# Reading a minibinder's interface with PaaD

The target is the phenylacetic acid degradation protein PaaD from Cytophagales, possibly a single domain of it: MNTDNNPYASLLGIEVVEVSAGMARVKTRVAPQHTNHLGYTHGGFLYSVADYAFELASNSHGIDAVGLTTSMEFHRPSTVGTALEAVAREIHLGKNIATYHIEVMAENKRIASFTGTVYRKS

The starting binder is a helical miniprotein of 89 residues: QEAFDFFDREALAAFLANQDRYLKQLAEANEVFEEVLDEVNGDEPFTDDMVEIYRKFRRIIDRAVLKGEPVDLEKLREFLIKEFRKANQ

This is the structural model for those sequences.
Amino acid sequence: MNTDNNPYASLLGIEVVEVSAGMARVKTRVAPQHTNHLGYTHGGFLYSVADYAFELASNSHGIDAVGLTTSMEFHRPSTVGTALEAVAREIHLGKNIATYHIEVMAENKRIASFTGTVYRKS
Amino acid sequence: QEAFDFFDREALAAFLANQDRYLKQLAEANEVFEEVLDEVNGDEPFTDDMVEIYRKFRRIIDRAVLKGEPVDLEKLREFLIKEFRKANQ
């Protein structure tokens, strides 16, 4: 497992489960430092979990990819102790741009959705 | 917490029903973006102007989807041809 390509993900405790062409799976567990003032998982942490899966999947083809735009929808709250998994899938792969969709899940519950588009630096 | 879950479930169901359609439309539109870029720009480098063109392109798609309107790929193609040619001046 490759863990040192994103120091921010390492700082946050996000682990790589699997990377293959156009796909990535990461996992983490919500810790107290990941929560907002209400005790729920911070939106910024959820973004970072999805963003790491996005980075891994978009860079999985041997071409450096740089983020152009991202969007995220928050569906359910979560709290300390929740095991989170984010899976990125490739919805479009072009010469210059590619788009990925990431679901952040707690078991069978959808926590958040993320869509991101990269520019591919060929 | 309970009220949040109730609203989220109805909103989530509606969102998910539209999400798959959105992703399919976005993939189709992105292919048009690549086709036009190749036709007008060939192998020229991707510039900051082209990033801004993509952002305008995305707003057109997202607006159509938010209004429940189909994404008009031919109008998107015409828009892109005009914008890429202007950027190459």

The site is a face of β-strands on the target, bordered by loops around His75 and Lys95. The binder lays its long helix 2 across this face, with helix 3 alongside. Every structure and binding effect here comes from computation, not measurement. Each variant is built on, and compared with, the best design so far, the incumbent.

## The strand face and its flanking loops

Does Tyr54Gln compromise binding? Yes, the prediction is weaker binding. In the binder's helix 3, Tyr54 rests against the target's Ile97 and Thr117, whereas glutamine touches Leu68 instead. Binder Leu26 picks up target Thr99, but that apparently cannot replace a broad ring covering the strands.

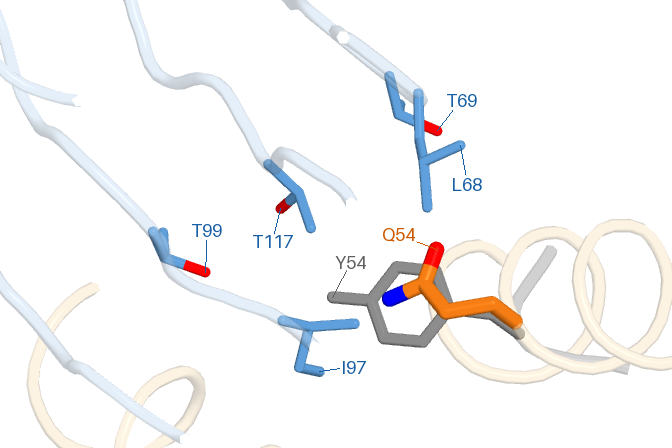
Tyr54Gln near Leu68, Ile97 and Thr117, with the old side chain gray, the new one orange and target residues blue. The close-ups each come from a single predicted structure, whose polar contacts are dashed; the text counts only contacts that most of the models share.

Is binding preserved in the Gly42Ile variant? Essentially so, by the prediction. This loop glycine only grazes target Lys95, and isoleucine finds no lasting partner. Elsewhere contacts are traded: binder Asp43 loses its salt bridge to Lys95, for example, while Tyr54 gains a hydrogen bond to target Thr117. The starting design remains the incumbent.

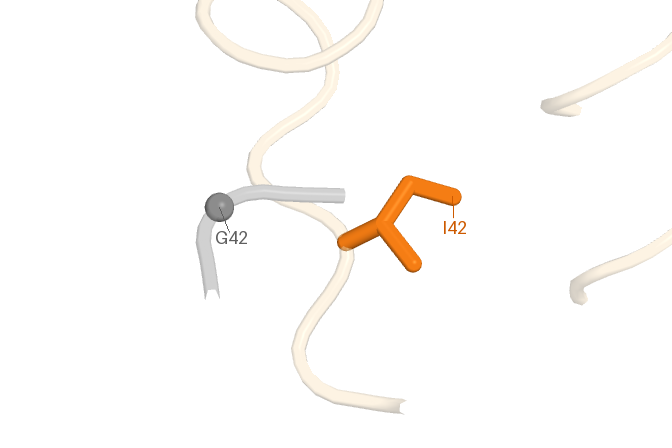
Gly42Ile, with the old binder laid onto the new pose and no target residue near enough to draw.

Does Phe4Gly + Leu12Phe affect how the binder holds the target? It doesn't appear to in the model. Phe4, in helix 1, merely brushes target Pro77, so glycine has little to lose. Position 12, in helix 2, goes from skimming target Arg76 to lying against Phe74 and His75, without a net benefit. Neither mutation is kept.

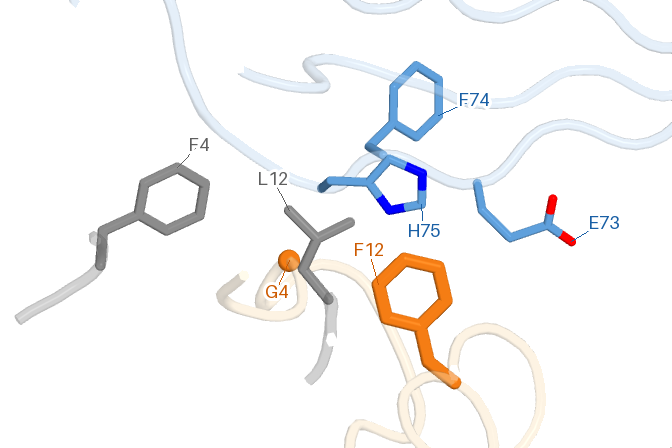
Leu12Phe and Phe4Gly with Glu73, Phe74 and His75, the old binder superimposed on the new pose.

Is binding better after Leu12Phe + Leu23Trp, or not? Not better: it is predicted to be worse. Phe12 now hardly reaches target Glu73. Trp23 keeps the leucine's contacts with target Ile91 and His101, adding Arg89 and a hydrogen bond to His101, but binder Gln19 stops packing against that histidine. The bulky indole may crowd its neighbor, though this pair cannot isolate the cause.

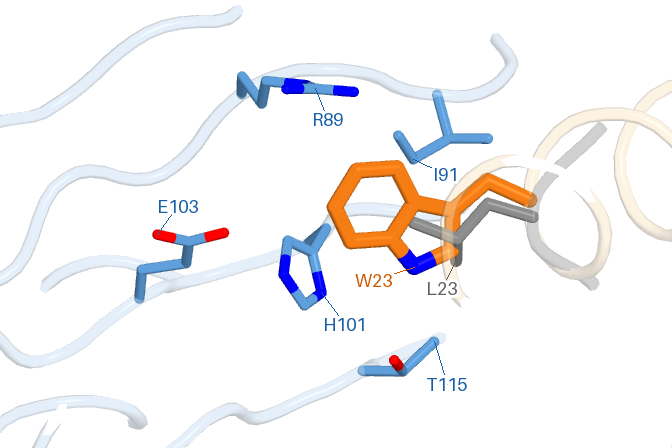
Leu23Trp beside Arg89, Ile91, His101 and Glu103.

Tell me if Phe15Met + Leu26Phe compromises binding. Yes, modelled binding falls. In helix 2, Phe15 lies against target Glu73 and His75, and methionine holds neither. Phe26 settles onto target Thr99 and Thr115, which leucine only skimmed, and binder Arg58 shifts its hydrogen bonding from Thr117 to Thr69 and Ser71. Losing the ring at 15 plausibly outweighs the gains, but the mutations are not separated.

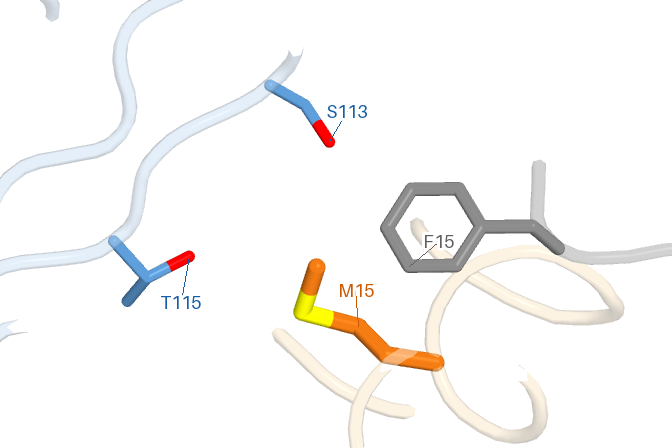
Phe15Met near Ser113 and Thr115, with the old binder overlaid on the new pose.

Is binding preserved with Phe4Asp + Phe46Met? Preserved and improved, the prediction says. Asp4 replaces a glancing hydrophobic contact with salt bridges to target Arg76 and Lys109. In the loop before helix 3, Met46 sits against target Asn96 and Tyr119, as phenylalanine did. Binder Phe7 and Leu12 also gain packing, and the Gly42 backbone hydrogen-bonds to target Lys95. Charge pairing or a more pliable loop residue could be responsible. Both mutations enter the new incumbent.

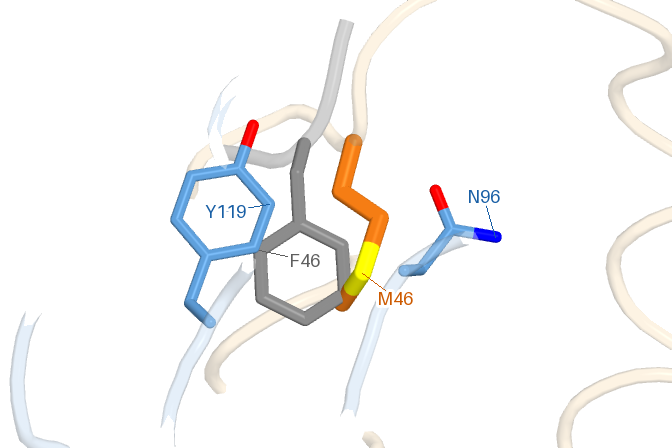
Phe46Met alongside Asn96 and Tyr119.

## Helix 2, from Arg110 to the Lys95 loop

Does Leu16Gly + Glu31Asn affect binding? The model suggests not. Glycine gives up Leu16's contact with target Arg110, while Asn31 keeps the hydrogen bond that glutamate made to target His92, so a charge seems unnecessary there. Binder Leu12 loses its packing and Asp4 its bridge to Arg76, which suggests these contacts carry little weight. The incumbent stands.

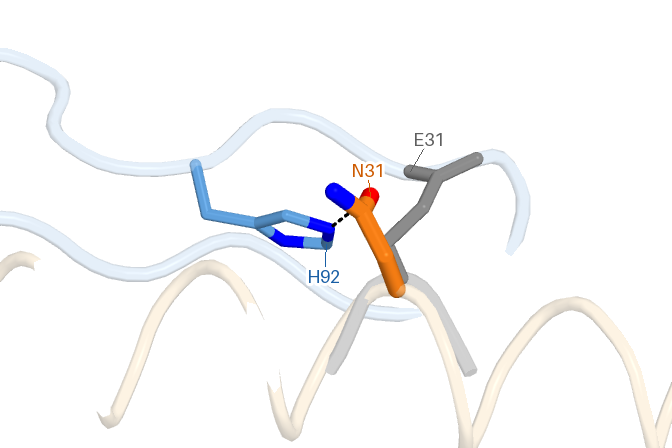
Glu31Asn next to His92.

Is binding better after Leu26Arg + Glu34Tyr, or not? It is predicted to be far worse, and the binder can no longer be placed with confidence. Leu26 makes only slight contact with the target, but Glu34 nestles against its Gly94–Ile97 segment, hydrogen-bonding to Asn96 and to the backbone of Lys95, Asn96 and Ile97. A carboxylate suits such a row of backbone NH groups, and tyrosine probably cannot imitate it. Arg26 may also contribute.

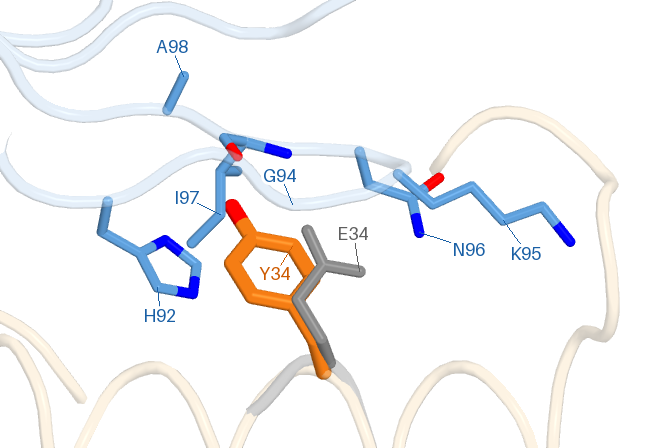
Glu34Tyr by Gly94, Lys95, Asn96 and Ile97, with the variant laid onto the earlier design's pose.

Does Glu34Lys, on its own, compromise binding? Yes, predicted binding drops sharply, again with no reliable pose. Lysine donates hydrogen bonds where glutamate accepts them, and it would bring positive charge toward target Lys95. Changing this one position is enough to undo the modelled complex, so Glu34 looks like an anchor.

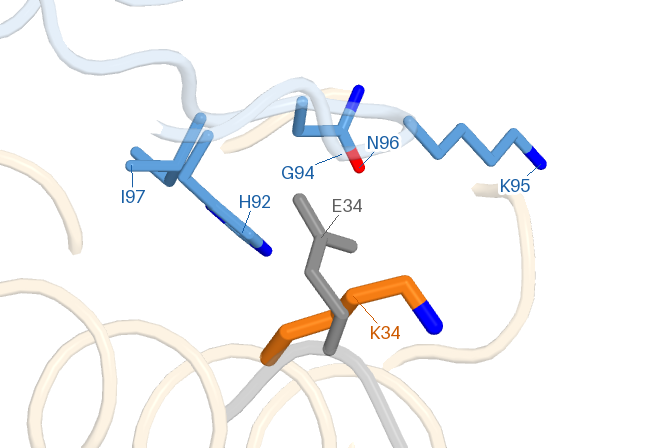
Glu34Lys at the segment containing Gly94, Lys95, Asn96 and Ile97.

## The patch around Arg110 and His101

Is binding preserved in the Leu16Phe variant? Yes, the computed result is essentially unchanged. The ring keeps leucine's contact with target Arg110 and extends to His75, while binder Leu12 loses Arg110. One contact seems to offset the other, and the incumbent stays.

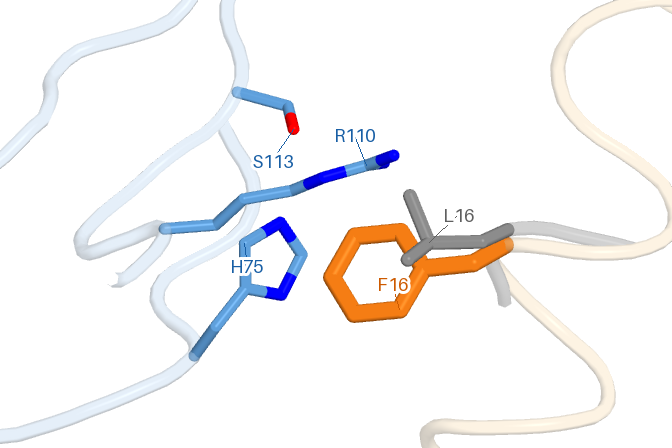
Leu16Phe with His75, Arg110 and Ser113.

Tell me whether Leu16Ile affects binding. It isn't predicted to. Isoleucine leans on target Arg110 just as leucine does. With glycine and phenylalanine also tolerated, position 16 appears indifferent to size and shape, and leucine is retained.

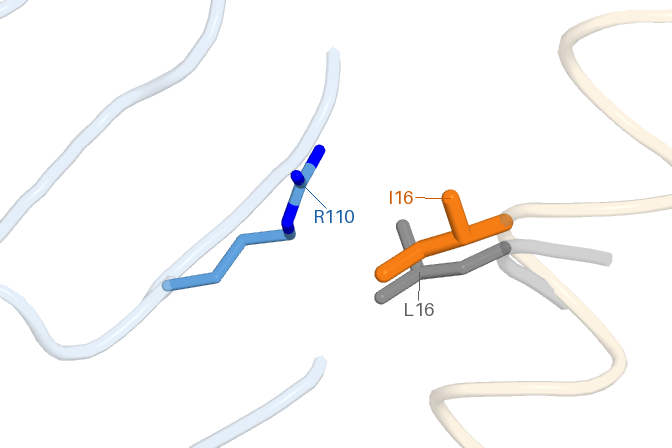
Leu16Ile against Arg110.

Is binding better after Gln1His + Leu16Phe, or not? Not better; the prediction is about the same. Neither glutamine nor histidine at the binder's N-terminus holds on to the target in this background. Phe16 again touches target His75 and Arg110 as Leu12 loses Arg110, so the histidine seems to add nothing.

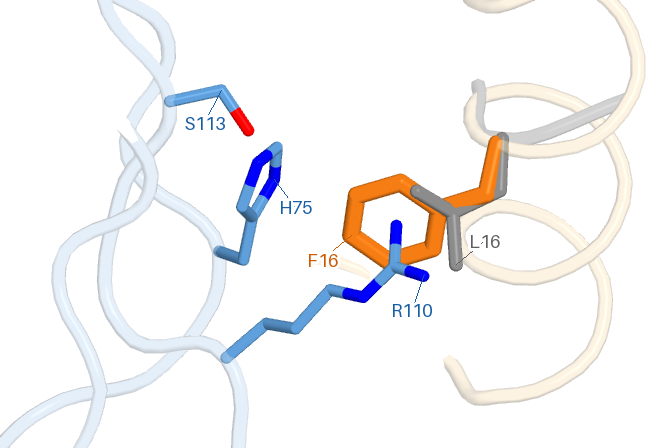
Leu16Phe near His75, Arg110 and Ser113, in the variant that also carries Gln1His.

Does Ala3Pro + Leu12Tyr compromise binding? No, modelled binding is intact. Proline abandons Ala3's contacts with target Tyr40 and Pro77, and Tyr12 only grazes Arg110, where leucine lay against both it and His75. Binder Gln19 gains a hydrogen bond to Arg110, while the Asp4–Arg76 and Leu16–Arg110 contacts lapse. This edge of the interface seems forgiving, and the incumbent is unchanged.

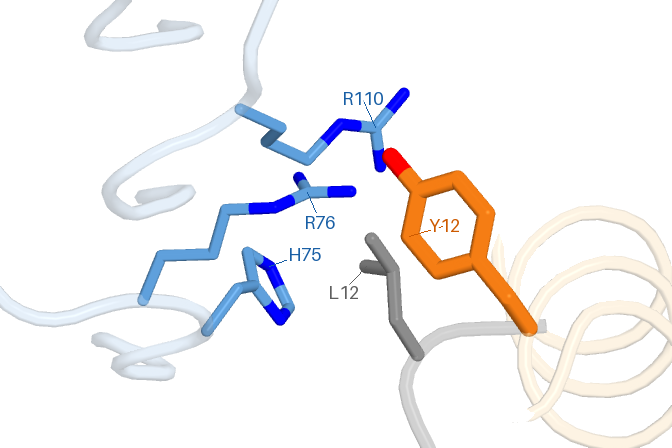
Leu12Tyr beside His75, Arg76 and Arg110.

Is binding preserved in the Gln19Glu variant? Yes, and it is predicted to improve. In helix 2, Gln19 packs against target His101 and hydrogen-bonds to it and to Ser113. Glutamate, almost identical in shape, keeps both interactions with His101, gives up Ser113 and forms a salt bridge with Arg110. That bridge probably outweighs the nearby negative charge of target Glu103, as well as the lapse of the Asp4–Arg76 bridge and of Leu12 and Leu16 packing on Arg110. Glu19 joins the incumbent.

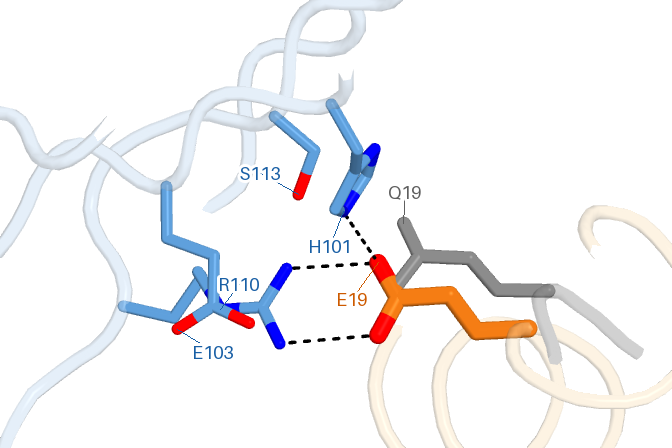
Gln19Glu among His101, Glu103, Arg110 and Ser113.

## Polar side chains along helix 2

Does Asn30Leu + Glu34Leu affect binding? It seems to: predicted binding weakens drastically, and no trustworthy pose emerges. Asn30 lies against target His92 and Ile97 and hydrogen-bonds to Thr99, a helical turn from Glu34. Leucine side chains can make none of the hydrogen bonds at either position. Losing Glu34 could explain the whole result, so the importance of Asn30 remains open.

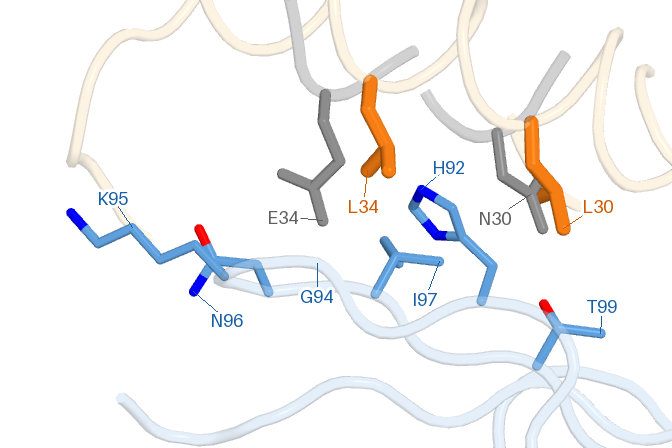
Glu34Leu and Asn30Leu facing His92, Lys95, Asn96, Ile97 and Thr99.

Is binding better after Phe15Leu + Glu19Asp, or not? It comes out worse in the prediction. Leu15 keeps target His75 but loses the ring's contacts with Glu73 and Ser113. Asp19 still pairs with Arg110 and still sits near Glu103, yet it loses His101, presumably because it is one carbon shorter. Binder Phe7 and Leu12 lose packing too. Either mutation could be responsible.

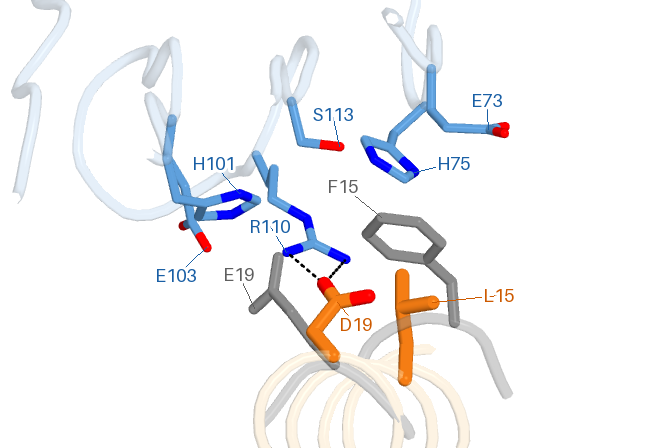
Glu19Asp and Phe15Leu with Glu73, His75, His101, Glu103 and Arg110.

Tell me if Glu19Tyr compromises binding. Yes, computed binding is reduced. Tyrosine packs against target His101 and Ser113 and hydrogen-bonds to His101 and Thr115, but it cannot form the salt bridge to Arg110. Binder Leu16 regains Arg110, while Val51 loses target Leu68. Taken together, the variants at 19 suggest that this spot rewards both negative charge and enough length to reach His101.

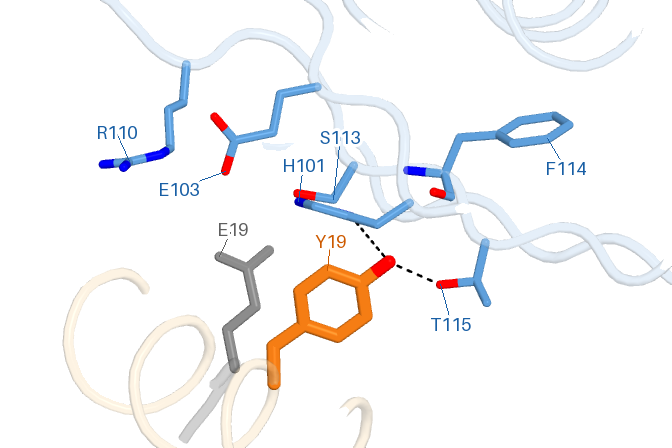
Glu19Tyr near His101, Arg110, Ser113 and Thr115.

Is binding preserved in the Asp20Glu variant? Yes, essentially preserved in the model. Asp20 scarcely touches target Arg89, and the longer glutamate makes no stable contact. An opposite charge in the neighborhood does not guarantee a salt bridge, and the incumbent keeps its aspartate.

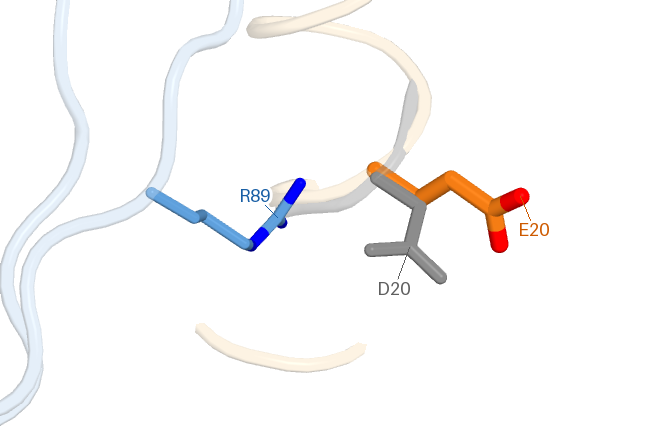
Asp20Glu in the vicinity of Arg89.

## What PaaD asks of a binder

The best design carries Phe4Asp + Gln19Glu + Phe46Met, has a confidently modelled interface and is predicted to bind far better than the start: QEADDFFDREALAAFLANEDRYLKQLAEANEVFEEVLDEVNGDEPMTDDMVEIYRKFRRIIDRAVLKGEPVDLEKLREFLIKEFRKANQ

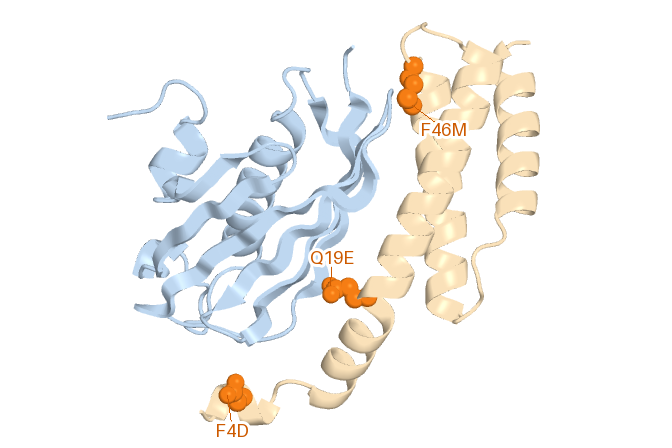
The whole final complex, with the target pale blue, the binder pale orange and side chains that differ from the start as orange spheres.

Above all, the predictions favor glutamate at binder position 34, hydrogen-bonded to the target's Lys95–Ile97 backbone. Every variant that replaces it fares far worse. They also favor glutamate at 19, where it engages both His101 and Arg110 better than the neutral glutamine or tyrosine appears to.

Across the strands, they favor tyrosine at 54 over target Ile97 and Thr117. Phenylalanine at 15, leucine at 23 and asparagine at 30 are worth keeping too, although these were changed only in pairs. Asp4 and Met46 help as a pair, but Asp4's salt bridges are not a steady feature of the final model, whereas Met46 remains against target Tyr119.

Binder positions 1, 3, 12, 16, 20, 31 and 42 appear to tolerate substitution, with little to gain. The predictions argue against putting a positive or hydrophobic residue at 34, trading the ring at 54 for glutamine, or adding bulk merely to touch more of the target.